Target: a carbohydrate-binding protein from a Bacillota bacterium.

Target sequence: MHLDDRISMEPGSPHKGQQTRLEYRGLLMQSGADAVWMHYGFDGWKNVRDKKMERGPYGTFQCSAEILGSQEMNFCFKDSANNWDNNSGQNWVVRLS

Starting minibinder: MTEEEKKEIEEYLKKAEEIVKKEIEEAKKEGKKLDVRKMKMGLDPEGRIVLKVKVNGEEYQVASDNGESLLRFLERLLENAIKNQ

In silico complex, binder last:
């Protein structure tokens, strides 16, 4: 499921305990970052984690994450130099099922 | 924002403007176009330095824990904008 032109997520509305796969092709990829981490949490940024994303065959960044919350997943992205793509300050918020 | 934070932001913005001038000159040497507009810096609520800029019609917003990292990011962004033409 495409959340916007930078992010796709499958499943797009996962439930607690499920894995979801994310693909990122936003600002950090476009600027030539060699590594990207997803910074994510749940239900208002609880259980915060950083997960290093892997480079896919088309140059996009990908990872899987276990859903640890029940209401929403919150996330943004950073490179190895702590430059952040935080969706123009709004972050990404995805409702969970 | 404190006066110290304003002064630091102004110093980084001046350095960013120098990077832009340099990259515009590089684009001209290669016969390529680099149009940079609406460049601004500030702080977000978490205290990160935020850069907003429009490059060849595309708007960008990036936050950084470190002003030097942000300048490196800007330089790379502009170099890629030239390279991808």
């Amino acid at each position: 499921m495409h959340l916007d032109d930078r992010i796709s997520m499958e499943p797009g509305s996962p439930h607690k305990g499920q894995q979801t796969r994310l693909e990122y092709r936003g600002l950090l990829m476009q600027s030539g970052a060699d590594a990207v981490w997803m910074h994510y949490g749940f239900d208002g940024w609880k259980n915060v984690r950083d997960k290093k994303m892997e480079r896919g065959p088309y140059g996009t960044f990908q990872c899987s994450a276990e859903i640890l919350g029940s209401q929403e997943m919150n996330f943004c992205f950073k490179d190895s130099a702590n430059n952040w793509d935080n969706n123009s300050g709004q972050n990404w918020v995805v409702r969970l099922s | 924002m404190t006066e110290e934070e304003k002064k630091e932001i102004e110093e980084y913005l001046k350095k960013a403007e120098e990077i832009v001038k340099k990259e515009i000159e590089e684009a001209k040497k290669e016969g390529k176009k680099l149009d940079v507009r609406k460049m601004k810096m500030g702080l977000d609520p978490e205290g990160r330095i935020v850069l907003k800029v429009k490059v060849n019609g595309e708007e960008y917003q990036v936050a950084s824990d470190n002003g030097e990292s942000l300048l490196r990011f800007l330089e790379r962004l502009l170099e890629n904008a030239i390279k991808n033409q």

All structures and binding changes here were predicted by computer, and none was measured at the bench.

The first mutant, R76Y in the binder's second helix, had lower predicted affinity than the starting design, which remained the incumbent. The arginine had rested against target S31 and G32, and with tyrosine the model could not place the binder reliably. A rigid ring may fit that spot less easily than a flexible chain.

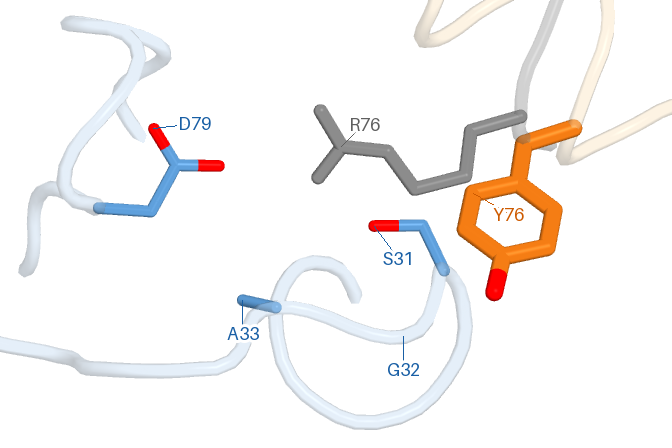
R76Y, with the old side chain in gray, the new one in orange, and target S31, G32, A33 and D79 in blue. Only one of the repeated predictions is pictured each time, with dashes for its possible hydrogen bonds; the discussion ignores those that don't recur across predictions.

D44E, in the binder's first strand, left predicted binding about unchanged and was not kept. Aspartate had only grazed target N86, whereas glutamate, with the same charge and an extra methylene, reached far enough to hydrogen-bond to it. Such a bond may gain little if it merely replaces bonds to water.

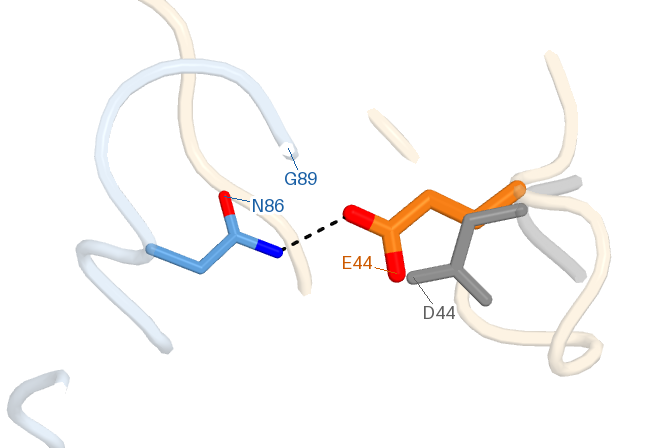
D44E beside target N86 and G89.

With L70K in the second helix, predicted affinity decreased, so leucine stayed. It had made only marginal contact with target N83, yet the lysine mutant had no dependable binding mode. The leucine may support the binder's own packing, where a charge would be costly.

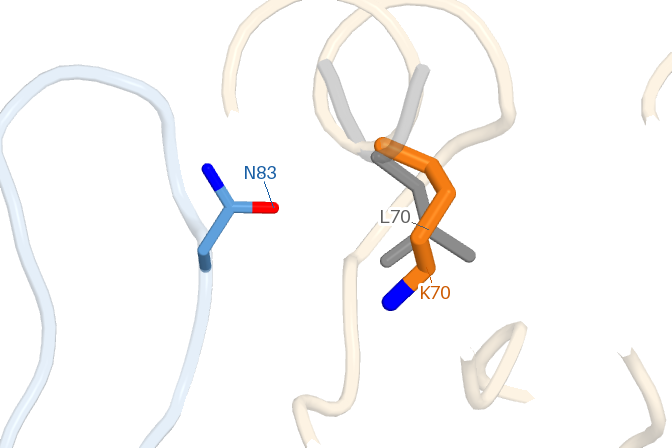
L70K near target N83.

D65T+S69N+R76H reduced predicted binding and was dropped. Binder D65, in a loop, had made a backbone-to-backbone hydrogen bond with target N82. In the second helix, S69 had bonded to the backbone of target A81, and R76 had lain against target S31 and G32. The mutant's placement was uncertain, and no single swap could be blamed.

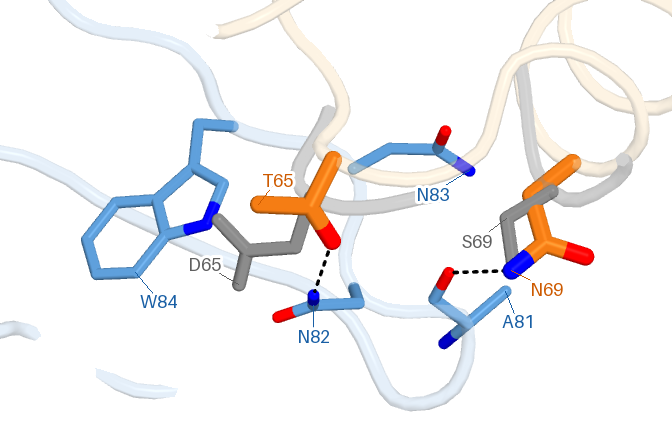
S69N and D65T with target A81, N82, N83 and W84.

L77M, in the second helix, gave much higher predicted affinity and became the incumbent. Leucine had made no consistent target contact. Methionine brushed target S31, and binder F73, one helical turn away, gained packing against target L28. The unbranched, flexible side chain may have let this face settle against the target's helix, though the visible changes were modest for so large a gain.

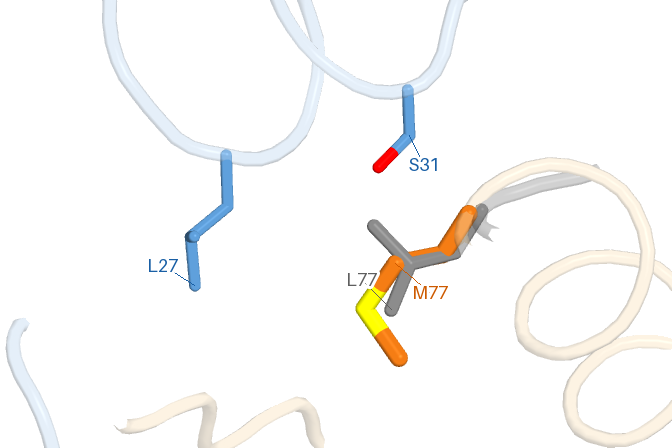
L77M beside target L27 and S31.

Y60L, in the third strand, improved predicted binding and was carried forward. Tyrosine had leaned on target L27, which leucine only skimmed. Binder M77 now sat more firmly against target S31, while binder F73 lost its packing with target N83 and binder N80 its bond to the target S31 backbone. The smaller side chain perhaps allowed a useful shift in seating.

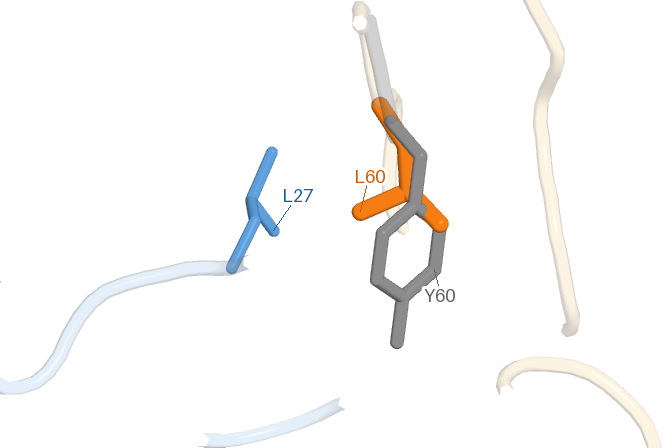
Y60L next to target L27.

A63Y+S64Q, also in the third strand, was far less likely to bind, by the model, and was discarded. Binder A63 had paired backbone to backbone with target W84, and binder S64 had hydrogen-bonded to target N83 and the backbone of N82. No convincing complex emerged for the mutant. Larger side chains probably obstructed this close approach, although either swap could have been responsible.

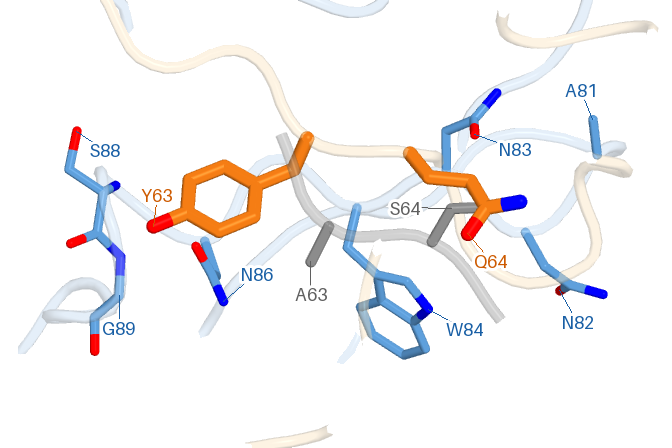
A63Y+S64Q laid onto the earlier design's pose, with target A81 to W84, N86, S88 and G89.

V62N sharply lowered predicted affinity and was rejected. This third-strand valine had nestled against target L27, and with asparagine the model found no trustworthy arrangement. The likely problem was putting an amide, which needs hydrogen-bond partners, against a hydrocarbon side chain that offers none.

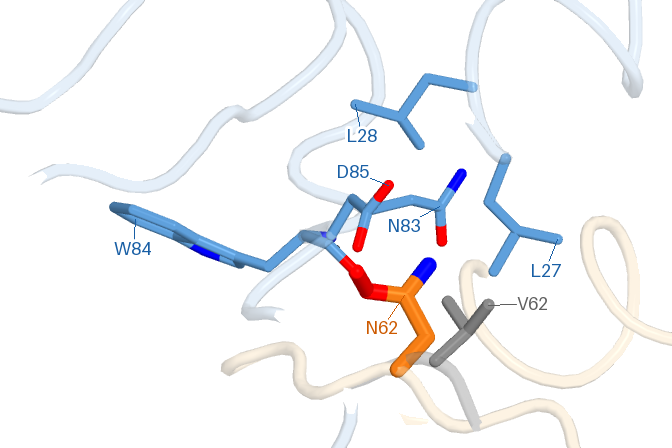
V62N among target L27, L28, N83, W84 and D85.

Predicted binding held about steady with L60M, so the incumbent kept leucine. Methionine restored fuller contact with target L27, and binder F73 again met target N83. As the earlier tyrosine had suggested, more contact from this position did not by itself raise predicted affinity.

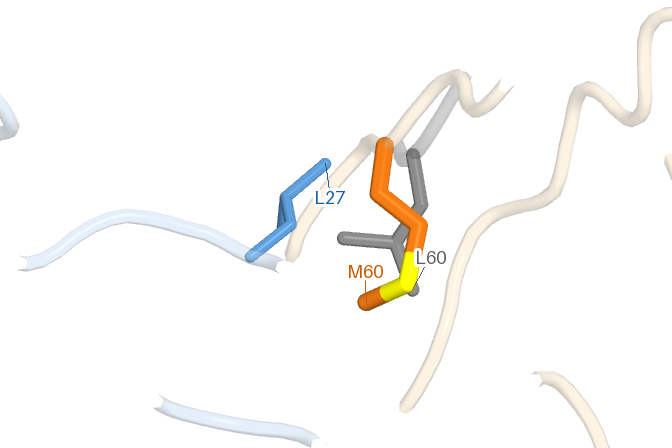
L60M next to target L27.

L70F greatly reduced predicted binding and was set aside. Like leucine, phenylalanine hardly reached target N83. Binder F73 gained packing with that residue, while binder M77 lost its packing with target S31. Together with the lysine result, this suggested that position 70 helps seat the second helix and is sensitive to shape as well as polarity.

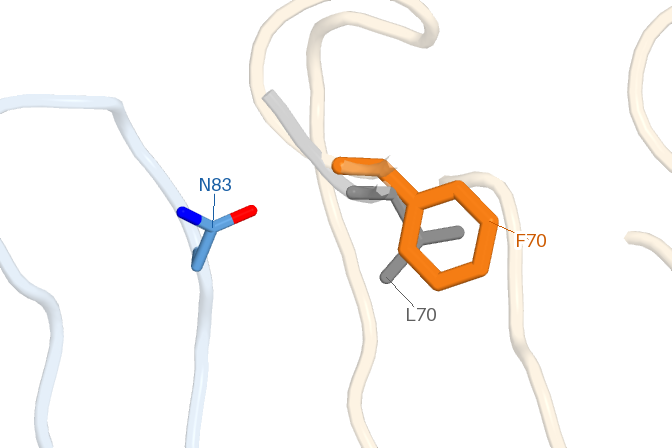
L70F near target N83.

R48K, in the second strand, made no appreciable difference to predicted affinity and was not adopted. Lysine lay against target W84 as arginine had, and binder S69 gained a backbone hydrogen bond with target N83. Both side chains offer an aromatic ring a long aliphatic stem and a positive tip, which may explain the tie.

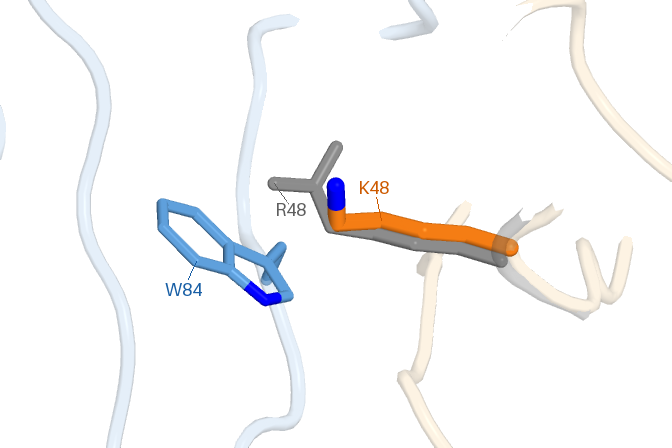
R48K against target W84.

For V62T+N80H, predicted affinity was much lower, and the incumbent stood. Valine had contacted target L27, and the second-helix asparagine had bonded to the backbone of target Q30. The mutant could not be positioned with confidence. Threonine replaces a valine methyl with a hydroxyl, echoing the polarity of V62N, but the histidine's share could not be separated out.

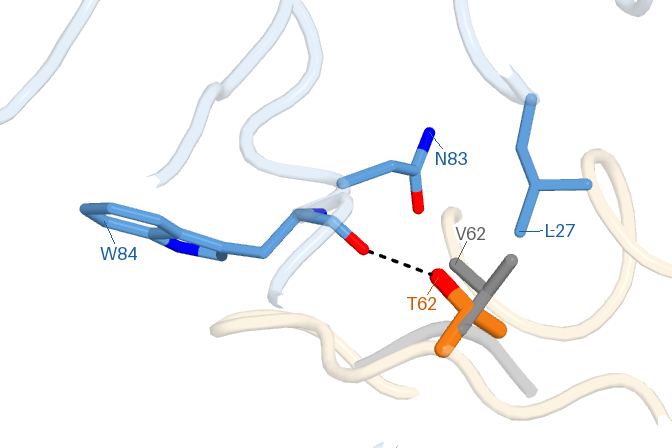
V62T with target L27, N83 and W84.

A63E decreased predicted affinity steeply, so alanine was retained. Glutamate preserved the backbone pairing with target W84 and added a hydrogen bond to target N86, but binder D65 lost its backbone bond with target N82. Fitting a longer, charged side chain here may have cost more than the new bond returned.

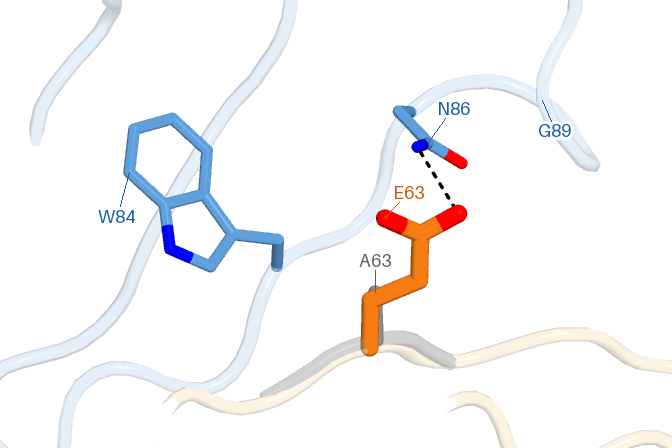
A63E beside target W84, N86 and G89.

I24V+R48M+N80Y increased predicted affinity, and all three swaps entered the incumbent. Position 24, in the first helix, had no stable target contact before or after. Methionine took over arginine's packing against target W84, and tyrosine lay against target Q30 where asparagine had bonded to its backbone. Binder V62 and S69 gained contacts with target N83, and binder R76 with target S31, while the backbone bond from binder D65 to target N82 disappeared. This mutant alone could not show which swap helped.

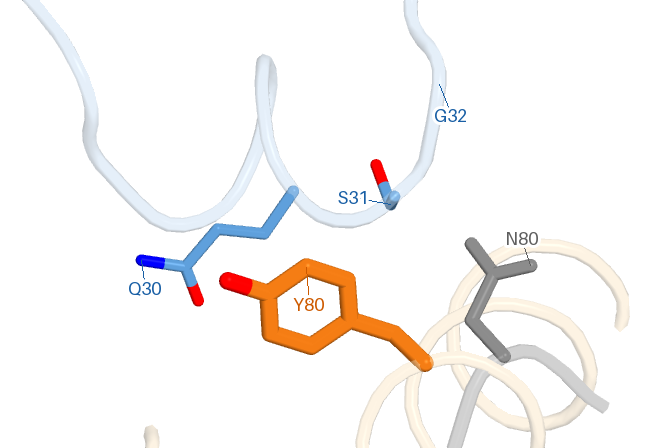
N80Y with target Q30, S31 and G32.

M39L, in a binder loop, made the design more likely to bind, by the model, and was kept. Neither residue consistently touched the target, so the contacts did not explain the gain. An effect on the binder's own fold was one possibility.

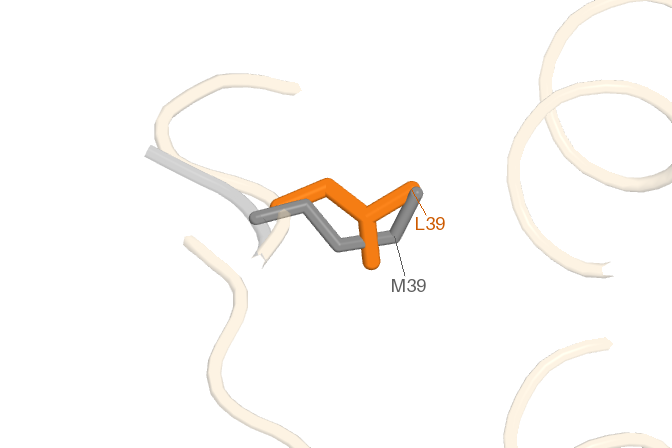
M39L, with no target residue close enough to be drawn.

The reversion M48R lowered predicted affinity, and the incumbent kept methionine. By now that methionine only brushed target W84. Arginine made fuller contact, but binder S69 lost its packing against target A81, hinting that in this background a closer fit at one point came at the expense of another.

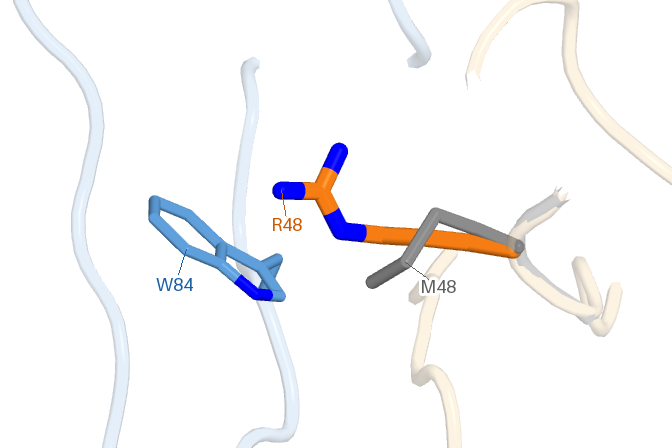
M48R against target W84.

With M48R+V62L, predicted binding improved, and this mutant became the incumbent. Arginine again lay against target W84. Valine had packed against target L27 and N83, whereas leucine only grazed L27, and binder L60 also lost its packing there. However, binder D65 regained its backbone bond and packing with target N82 and hydrogen-bonded to target W84. Since M48R alone had hurt, V62L made the difference, at least alongside arginine, perhaps by reseating the strand and the loop after it.

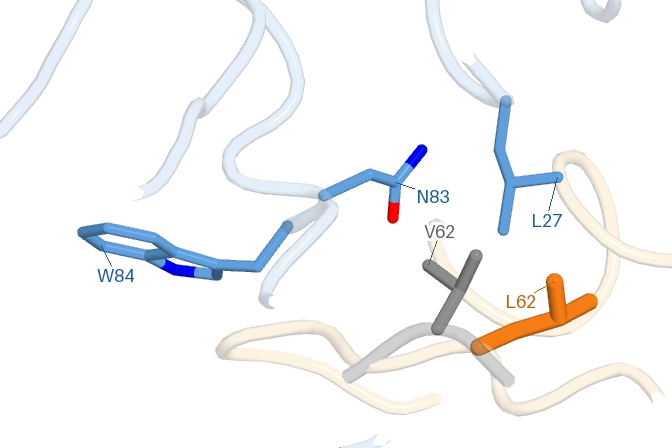
V62L with target L27, N83 and W84.

L62V+M77F+Y80R had lower predicted affinity and was not retained. Valine recovered its packing against target L27 and N83. Phenylalanine kept methionine's contacts with target Q30 and S31 but not L27, and arginine bonded to the target Q30 backbone while lying against S31 and G32. Binder L60 and R76 also gained contacts, but binder D65 lost its hold on target N82 and W84. That loss may have outweighed the gains, though the swaps' effects could not be separated.

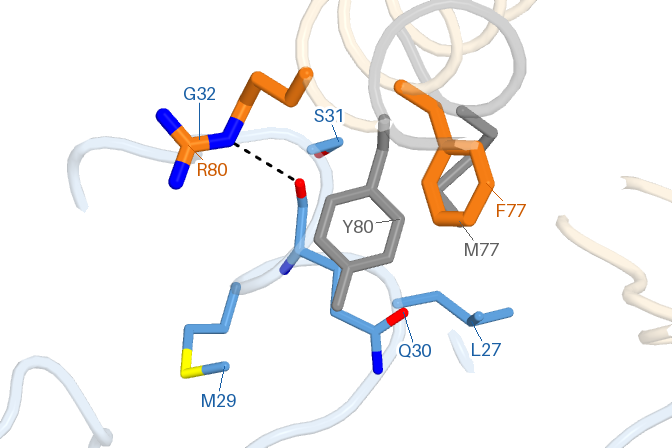
M77F and Y80R with target L27 and M29 to G32.

Q61H+R76Q+Y80L left predicted binding essentially level, so the incumbent stayed. Histidine, in the third strand, met target S88 as glutamine had, and leucine replaced tyrosine against target Q30. The shorter Q76 scarcely reached target S31. Binder D65 gained packing with target W84, while binder M77 lost it with target L27 and Q30. The swaps may each have been tolerated, or their effects may have cancelled.

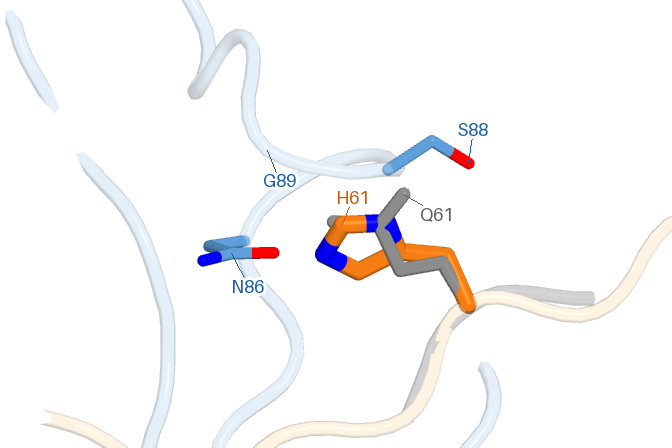
Q61H near target N86, S88 and G89.

The best design overall was the one produced by M48R+V62L, which differed from the start by I24V+M39L+Y60L+V62L+L77M+N80Y. Its predicted affinity was far higher than the starting design's, and its interface was modelled with confidence.

Final minibinder: MTEEEKKEIEEYLKKAEEIVKKEVEEAKKEGKKLDVRKLKMGLDPEGRIVLKVKVNGEELQLASDNGESLLRFLERMLEYAIKNQ

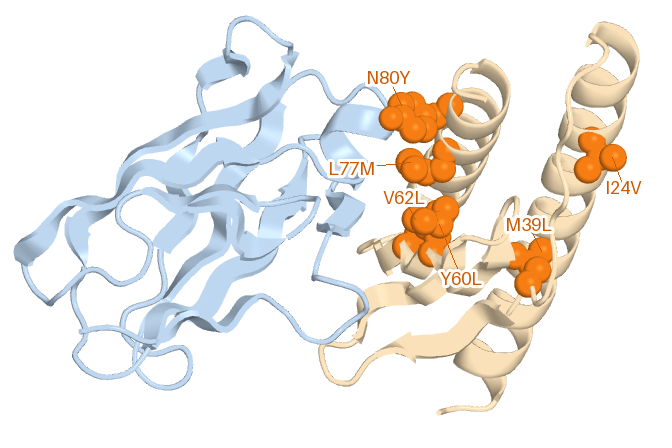
The final complex, with the target in pale blue, the binder in pale orange and the side chains that differ from the start as orange spheres.

The predictions favored a binder that held two patches of this target. Along target A81 to W84, the grip relied on hydrogen bonds, many involving backbone, from binder A63, S64, D65 and S69, and the original small side chains were preferred in every mutant that changed them. Target W84 accepted a long side chain from binder position 48, with arginine, lysine or methionine serving depending on the background. Against the target helix from L27 to S31, the model favored packing by binder F73 and a flexible, nonpolar M77, the largest single-swap gain, flanked by R76 and Y80.

Aliphatic residues suited binder positions 60, 62 and 70, with leucine at each in the best design. The swaps to avoid, by these predictions, were a polar residue at 62, glutamate at 63, added bulk across 63 and 64, lysine or phenylalanine at 70, and tyrosine at 76. Extra contacts alone were a poor guide, since several mutants gained them with no rise in predicted affinity.